Mutations of a nanobody against a bacterial winged helix-turn-helix domain

The surface covered by the nanobody is largely helical. It spans two helical stretches near the start of this bacterial winged helix-turn-helix domain-containing protein and the loop that follows them, and it mixes charged side chains with nonpolar ones.

Target sequence: MINAIGETAGKVWHFLDEAGEANLNQIKKGVEADPNLILQAIGWLAREDKLVIEKKGRFVTYALKK

Starting nanobody (VHH): EVQLVESGGGLVQAGGSLRLFCAASGFTDNIIHDAWLRQAPGKRREWVALINRSGGTNYADSVKDRFTISRDNAKNTVSLQMNSLKPEDTAIYFCARRDERYGRLWGQGTQVTVSS

Predicted complex (target, then binder):
Amino acid sequence: MINAIGETAGKVWHFLDEAGEANLNQIKKGVEADPNLILQAIGWLAREDKLVIEKKGRFVTYALKK
Amino acid sequence: EVQLVESGGGLVQAGGSLRLFCAASGFTDNIIHDAWLRQAPGKRREWVALINRSGGTNYADSVKDRFTISRDNAKNTVSLQMNSLKPEDTAIYFCARRDERYGRLWGQGTQVTVSS
Repeated sequence: MINAIGETAGKVWHFLDEAGEANLNQIKKGVEADPNLILQAIGWLAREDKLVIEKKGRFVTYALKK
Repeated sequence: EVQLVESGGGLVQAGGSLRLFCAASGFTDNIIHDAWLRQAPGKRREWVALINRSGGTNYADSVKDRFTISRDNAKNTVSLQMNSLKPEDTAIYFCARRDERYGRLWGQGTQVTVSS
């Protein structure tokens, strides 16, 4: 389970590195993993201070910290 | 040997359509995703579209509903269908592949020019 979260965090990182910024639905479509693992992976990356998380209108967006 | 080669670029009038192709050779066992990016003169490279291993797609807002990314696994090609083209779509278009073994790779690009 912990290894699956770490692997999924890598996939989310790669997706955001390619796309720049995205909302949760875009990440779910772009990352081949269980939706719950994707949410856990985002939490993992946020805990590691690797994300910029911003509200744009109604949606929360995620991007890699520069 | 690992290569990505783009083709299908050219000159087209605004409102027109083009289809780009990206041929991959020499690898592809562990694809994370394929993507199209573009770079206009004097601008930084920007992401356009992405297709993941299972076929899920994503698009930049500027091209959503006009561009379609697709993949043919048997031919190891990725395509970008571009409809309703605008002068602001003028750029060099690059395909990229993120592979677990080889990392992120991209080709030399193909020029798309949209005249008004």

Residues are numbered sequentially along each chain, not by an antibody scheme. Every structure and every effect on binding described here is computed, not measured. Each trial mutates the template, meaning the best design so far, and is compared with it. The first template is the starting nanobody, which the model cannot place on the target with confidence.

Trial 1. H33T+R53K puts a small hydroxyl side chain in CDR1 and exchanges one positive residue for another in CDR2. Neither His33 nor Arg53 has contacts that can be assigned. The variant ranks lower and is set aside. Its placement is also uncertain, so the two mutations cannot be judged separately.

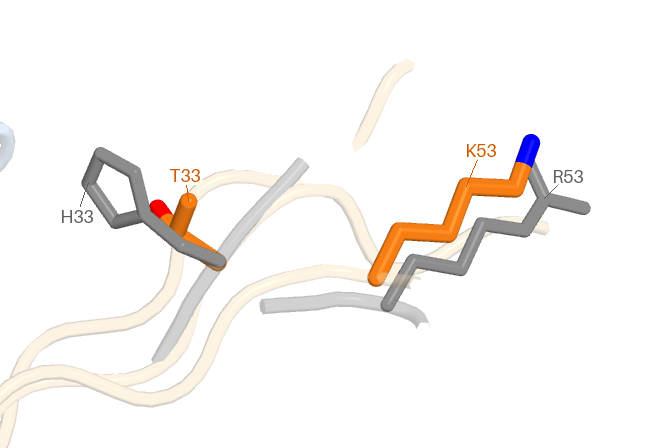
H33T+R53K, with the old binder laid onto the new pose, old side chains gray and new ones orange; target residues, blue in these close-ups, are too distant to appear. Here and below, any dashes link polar atoms that lie close in one sampled model; the text goes by what most predictions agree on, which may be fewer bonds.

Trial 2. N52S+R53E+R98M shortens Asn52 and reverses the charge of Arg53 in CDR2, and makes Arg98 in CDR3 neutral. None has a known partner in this template. The combination ranks lower. It shifts the loops markedly toward negative charge, but with no reliable pose that cannot be named as the cause.

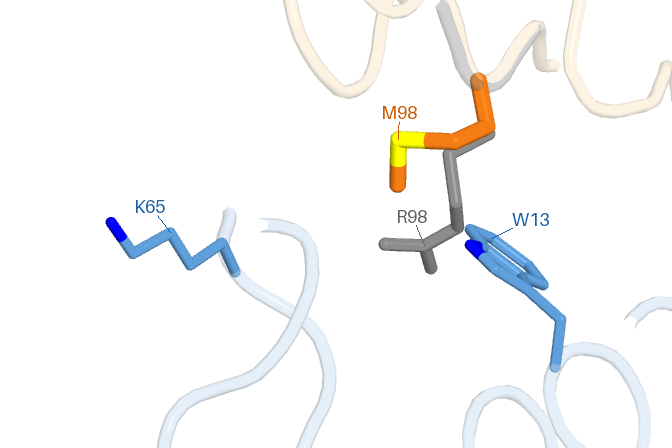
R98M with the target's Trp13 and Lys65, the old binder laid onto the new pose.

Trial 3. N58Y replaces a small CDR2 amide, whose contacts are undefined, with an aromatic ring. This ranks lower than the template. The added surface does not settle the nanobody onto the target, and Asn58 stays.

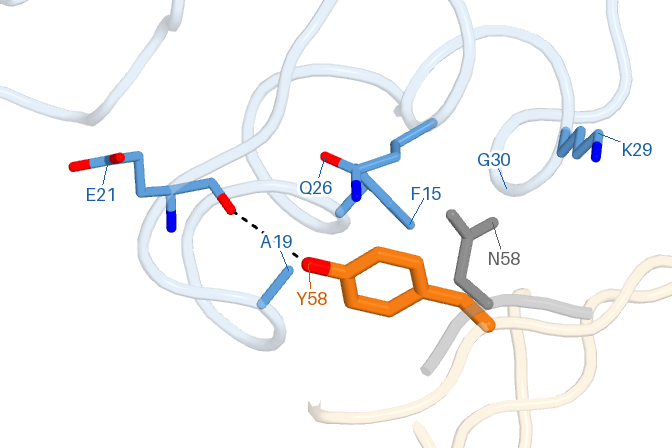
N58Y with the target's Phe15, Ala19, Glu21, Gln26, Lys29 and Gly30.

Trial 4. N52H+R104N introduces an imidazole in CDR2 and removes a positive charge from CDR3, at positions with no established contacts. The pair ranks lower and is dropped. The binding mode remains unresolved and offers no explanation.

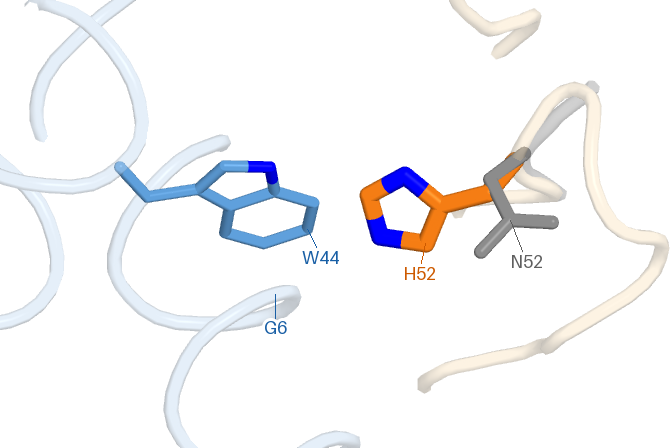
N52H with the target's Gly6 and Trp44, the old binder laid onto the new pose.

Trial 5. G56W puts the largest side chain in place of a CDR2 glycine with no known partner. The result ranks lower, again without a dependable pose. Glycine allows backbone angles that other residues resist, so the loop may need it here.

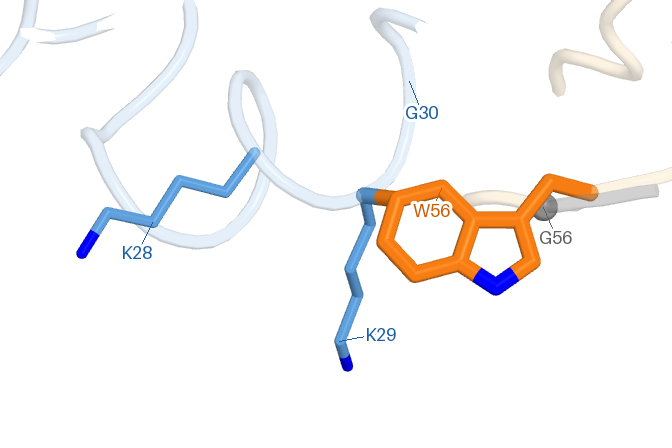
G56W with the target's Lys28, Lys29 and Gly30.

Trial 6. N58Q keeps the amide of Asn58, whose contacts are still undefined, and extends it by a methylene. The longer residue ranks lower. The complex stays too uncertain to show why, and the template is unchanged.

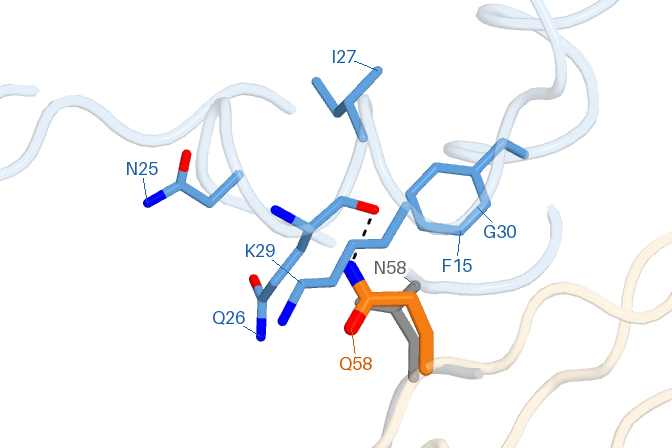
N58Q with the target's Phe15, Asn25, Gln26, Ile27, Lys29 and Gly30.

Trial 7. S54Y+R104K enlarges a CDR2 serine to an aromatic residue and trades a CDR3 guanidinium for an amine. Neither old residue can be paired with a target residue. Together the mutations rank lower and are discarded, with no trustworthy placement to show which is responsible.

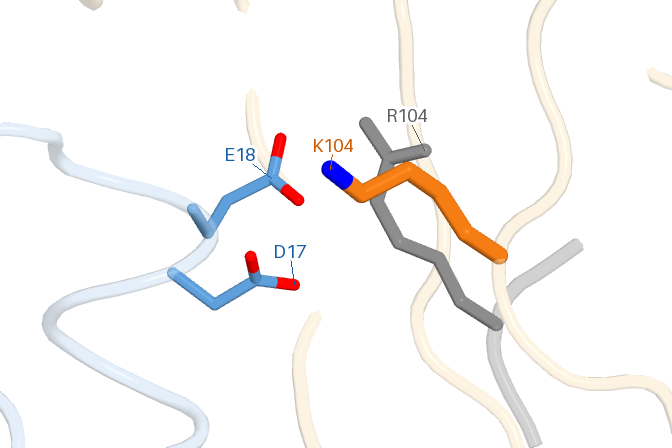
R104K with the target's Asp17 and Glu18.

Trial 8. N30G removes the side chain of Asn30 in CDR1, which has no assignable contacts. The variant ranks higher and becomes the template. The nanobody's new Gly30 makes no persistent contact with the target, so the benefit is probably indirect. A freer backbone may let CDR1 present its other residues more favorably.

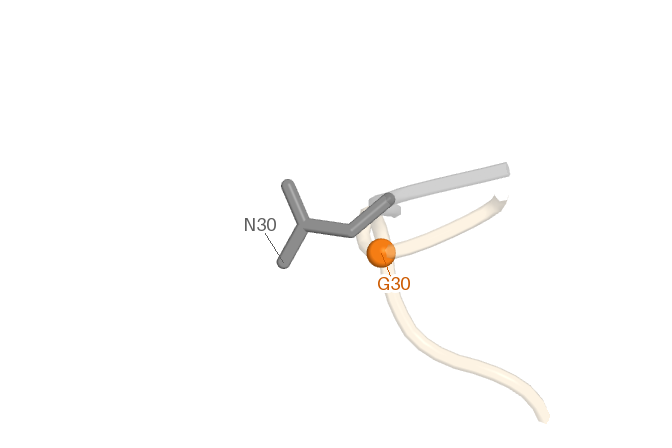
N30G, with no target residue near enough to be drawn.

Trial 9. E100Y replaces an acidic CDR3 residue that has no lasting contact with the target. It ranks higher and is carried forward. Tyr100 only grazes the target's Lys11, which seems little to account for the gain. Removing a negative charge from a loop that faces the target's Asp17 and Glu18 may also help.

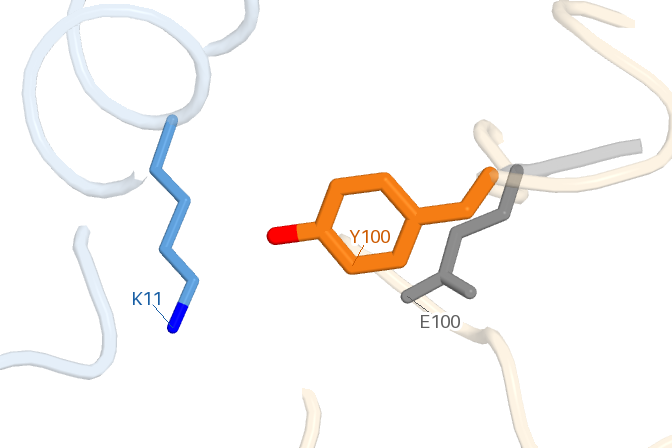
E100Y with the target's Lys11.

Trial 10. N58Y is tried in the current template, where Asn58 rests against the target's Phe15 and Gln26 and hydrogen-bonds to the Gln26 backbone. The variant ranks about level, so Asn58 stays. Tyr58 keeps both partners, also hydrogen-bonds to Gln26, and reaches the target's Ala19. Nearby, the nanobody's Leu50 gains packing against the target's Gly30, and its Asn52 against Glu32. These added contacts bring no clear advantage in this background.

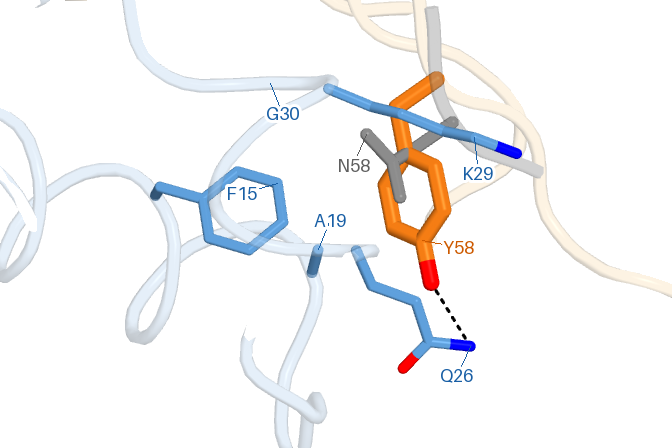
N58Y with the target's Phe15, Ala19, Gln26, Lys29 and Gly30.

Trial 11. T57A+N58L makes two neighboring CDR2 positions nonpolar. Thr57 only brushes the target's Lys29, while Asn58 lies against Phe15 and Gln26 and bonds to the Gln26 backbone. The pair ranks higher and both enter the template. Ala57 still just brushes Lys29. Leu58 gives up the hydrogen bond but packs against Phe15, Gln26 and Lys29, and the nanobody's Asn52 takes over from Arg53 in packing on the target's Glu32. Leucine plausibly suits the Phe15 ring and the aliphatic part of Lys29, though its share cannot be separated from that of T57A.

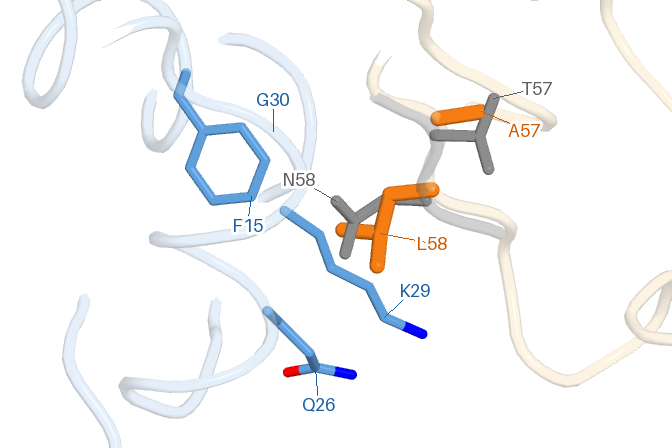
T57A+N58L with the target's Phe15, Gln26, Lys29 and Gly30.

Trial 12. L58Q puts a polar amide where Leu58 sits against the target's Phe15, Gln26 and Lys29. The variant ranks far lower and can no longer be placed with confidence. A flexible, polar side chain is probably a poor substitute for leucine's nonpolar cover of Phe15. Leu58 is retained.

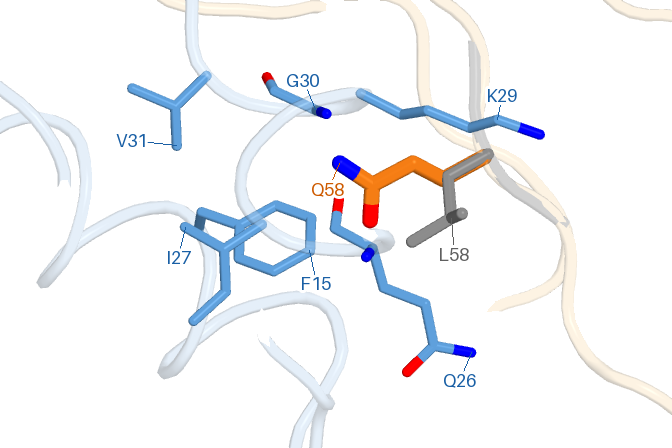
L58Q laid onto the earlier design's pose, with the target's Phe15, Gln26, Ile27, Lys29, Gly30 and Val31.

Trial 13. A57W+L58Y+Y59D rewrites three consecutive CDR2 residues. Ala57 lightly touches the target's Lys29, Leu58 packs against Phe15, Gln26 and Lys29, and Tyr59 has no regular contact. This set ranks higher and becomes the template. Trp57 forms a main-chain hydrogen bond with the backbone of Lys29. Tyr58 covers Phe15, Ala19 and Gln26 and hydrogen-bonds to Gln26, while Asp59 stays out of contact. Tyrosine alone made no difference against asparagine in trial 10, so the new neighbors may position the loop better, but no single mutation can be credited.

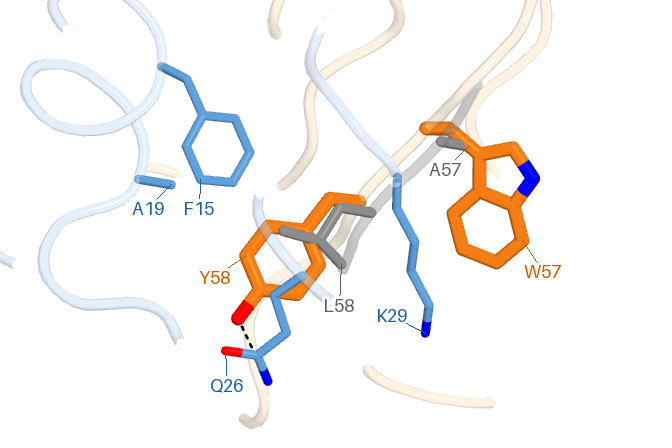
A57W and L58Y with the target's Phe15, Ala19, Gln26 and Lys29.

Trial 14. Y58R substitutes a long, positive side chain for the ring that covers the target's Phe15, Ala19 and Gln26 and hydrogen-bonds to Gln26. It ranks far lower, and the pose becomes unreliable. Arginine probably fits the nonpolar patch poorly, and it would bring its charge close to the target's Lys29.

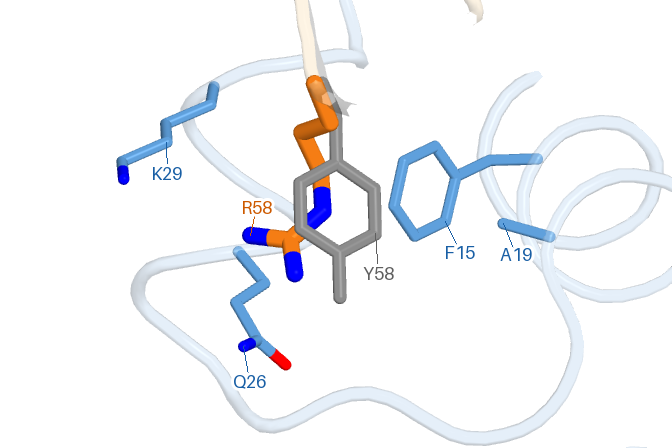
Y58R laid onto the earlier design's pose, with the target's Phe15, Ala19, Gln26 and Lys29.

Trial 15. G56A adds a methyl group to a CDR2 glycine that makes only glancing contact with the target's Lys29. The design ranks far lower and loses its defined placement. So slight a contact hardly explains this. Since tryptophan also ranked lower here, the likelier reason is that the turn needs glycine's backbone freedom or has no room for a side chain.

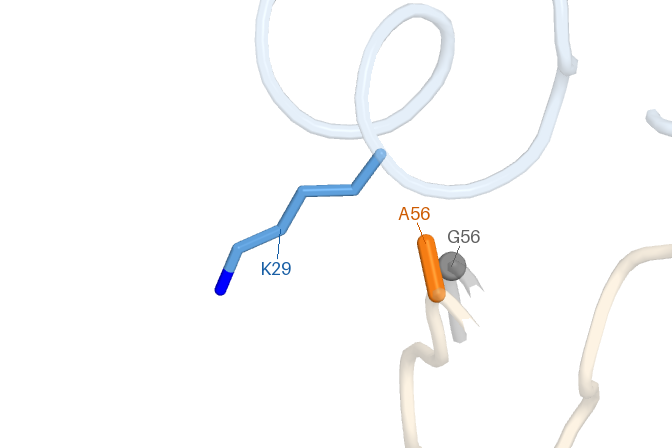
G56A with the target's Lys29.

Trial 16. Y58F+R98Y removes the hydroxyl from Tyr58 and makes Arg98 aromatic. Tyr58 packs on the target's Phe15, Ala19 and Gln26 and hydrogen-bonds to Gln26. Arg98, in CDR3, lies against the target's His14, Asp17 and Glu18, with a hydrogen bond to the histidine and salt bridges to the acids. The double mutant ranks far lower, with no dependable pose. Losing the salt bridges is a likely cost, but the missing hydroxyl may contribute too.

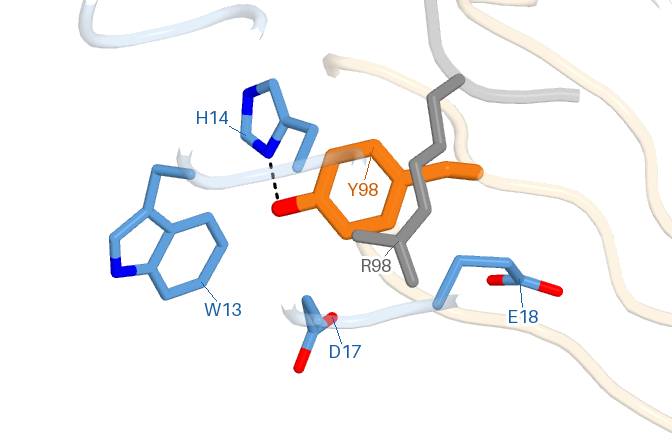
R98Y with the target's Trp13, His14, Asp17 and Glu18.

Trial 17. R53K+R98L+R104H replaces three arginines. Arg53 skims the target's Glu32, Arg98 engages His14, Asp17 and Glu18, and Arg104 forms a salt bridge with Glu18. The variant ranks far lower and its placement is uncertain. Leucine is neutral and histidine mostly so, which would leave the target's acidic patch without its CDR3 counter-charges. That reading fits trial 16, although neither trial isolates Arg98.

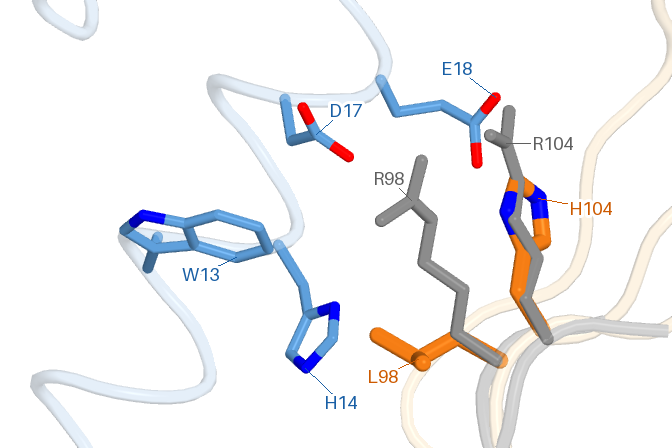
R98L and R104H laid onto the earlier design's pose, with the target's Trp13, His14, Asp17 and Glu18.

Trial 18. Y58N restores the starting residue in place of the tyrosine that spans the target's Phe15, Ala19 and Gln26 and bonds to Gln26. The reversion ranks far lower. Asn58 packs on Gln26 and hydrogen-bonds to its backbone, but does not reach Phe15 or Ala19. Farther away, the nanobody's Ile32 loses its packing on the target's Lys11, and its Arg98 no longer packs on Glu18. Asparagine did touch Phe15 in trial 10, where it matched tyrosine, so the remodeled loop appears to depend on the larger residue.

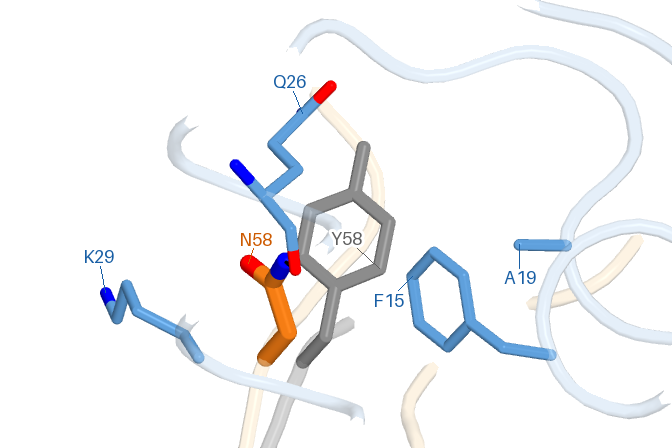
Y58N with the target's Phe15, Ala19, Gln26 and Lys29.

Trial 19. H33V puts a short, branched hydrocarbon in CDR1, where His33 packs against the target's His14 and Glu18 and hydrogen-bonds to Glu18. The mutant ranks far lower, and the model cannot place it reliably. Valine has neither the flat ring nor a side-chain hydrogen-bond donor, and either loss could matter. His33 stays.

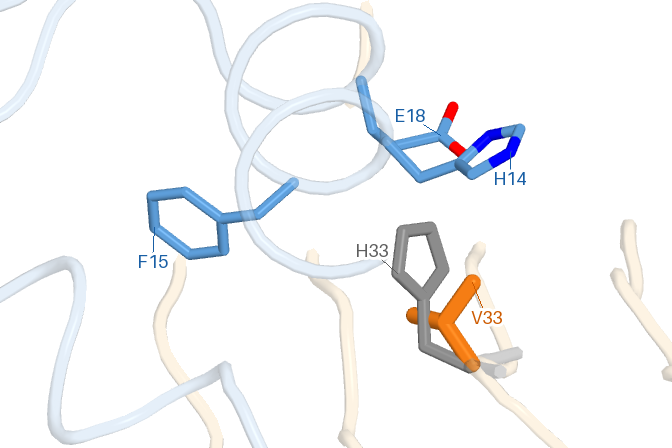
H33V laid onto the earlier design's pose, with the target's His14, Phe15 and Glu18.

The best design is the template from trial 13, which differs from the start by N30G+T57W+N58Y+Y59D+E100Y. It ranks far higher than the starting nanobody, and its interface is predicted with confidence.

Best design: EVQLVESGGGLVQAGGSLRLFCAASGFTDGIIHDAWLRQAPGKRREWVALINRSGGWYDADSVKDRFTISRDNAKNTVSLQMNSLKPEDTAIYFCARRDYRYGRLWGQGTQVTVSS

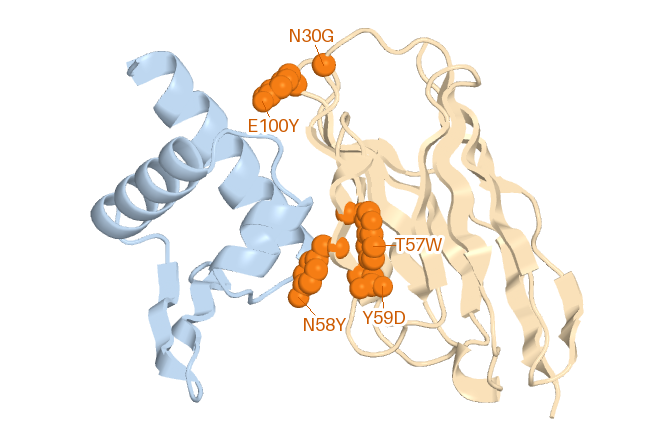
The whole final complex, with the target pale blue, the binder pale orange and the side chains that differ from the start as orange spheres.

The predictions favor a binder that meets the target's His14, Asp17 and Glu18 with positive charge and hydrogen-bond donors. Arg98 reaches all three, while Arg104 and His33 converge on Glu18. His33 is the only one of these tested alone. The nanobody's Ala35, Leu50 and framework Trp47 also pack around Glu18, and its Ile32 lies against the target's Lys11 and His14, though none of these four was varied.

At the target's Phe15, Ala19 and Gln26, the predictions favor a sizeable, mostly nonpolar side chain from position 58. Leucine serves in one loop context, and tyrosine, which adds a hydrogen bond, serves in the best design. Beside it, the nanobody's Trp57 pairs with the backbone of the target's Lys29, Asn52 bonds to the backbone of the target's Gly30, and Asn52 and Ser54 rest against Glu32. Away from the main contacts, the nanobody ranks higher with glycine at 30 and tyrosine in place of glutamate at 100.

The changes the predictions disfavor are adding a side chain at Gly56, replacing His33 with valine, stripping the CDR3 arginines, and putting glutamine, arginine or, in the remodeled loop, asparagine at 58. Preferences can shift with the background: N58Y ranks lower in the starting nanobody and level in a later template, yet reversing it in the best design carries a large predicted cost.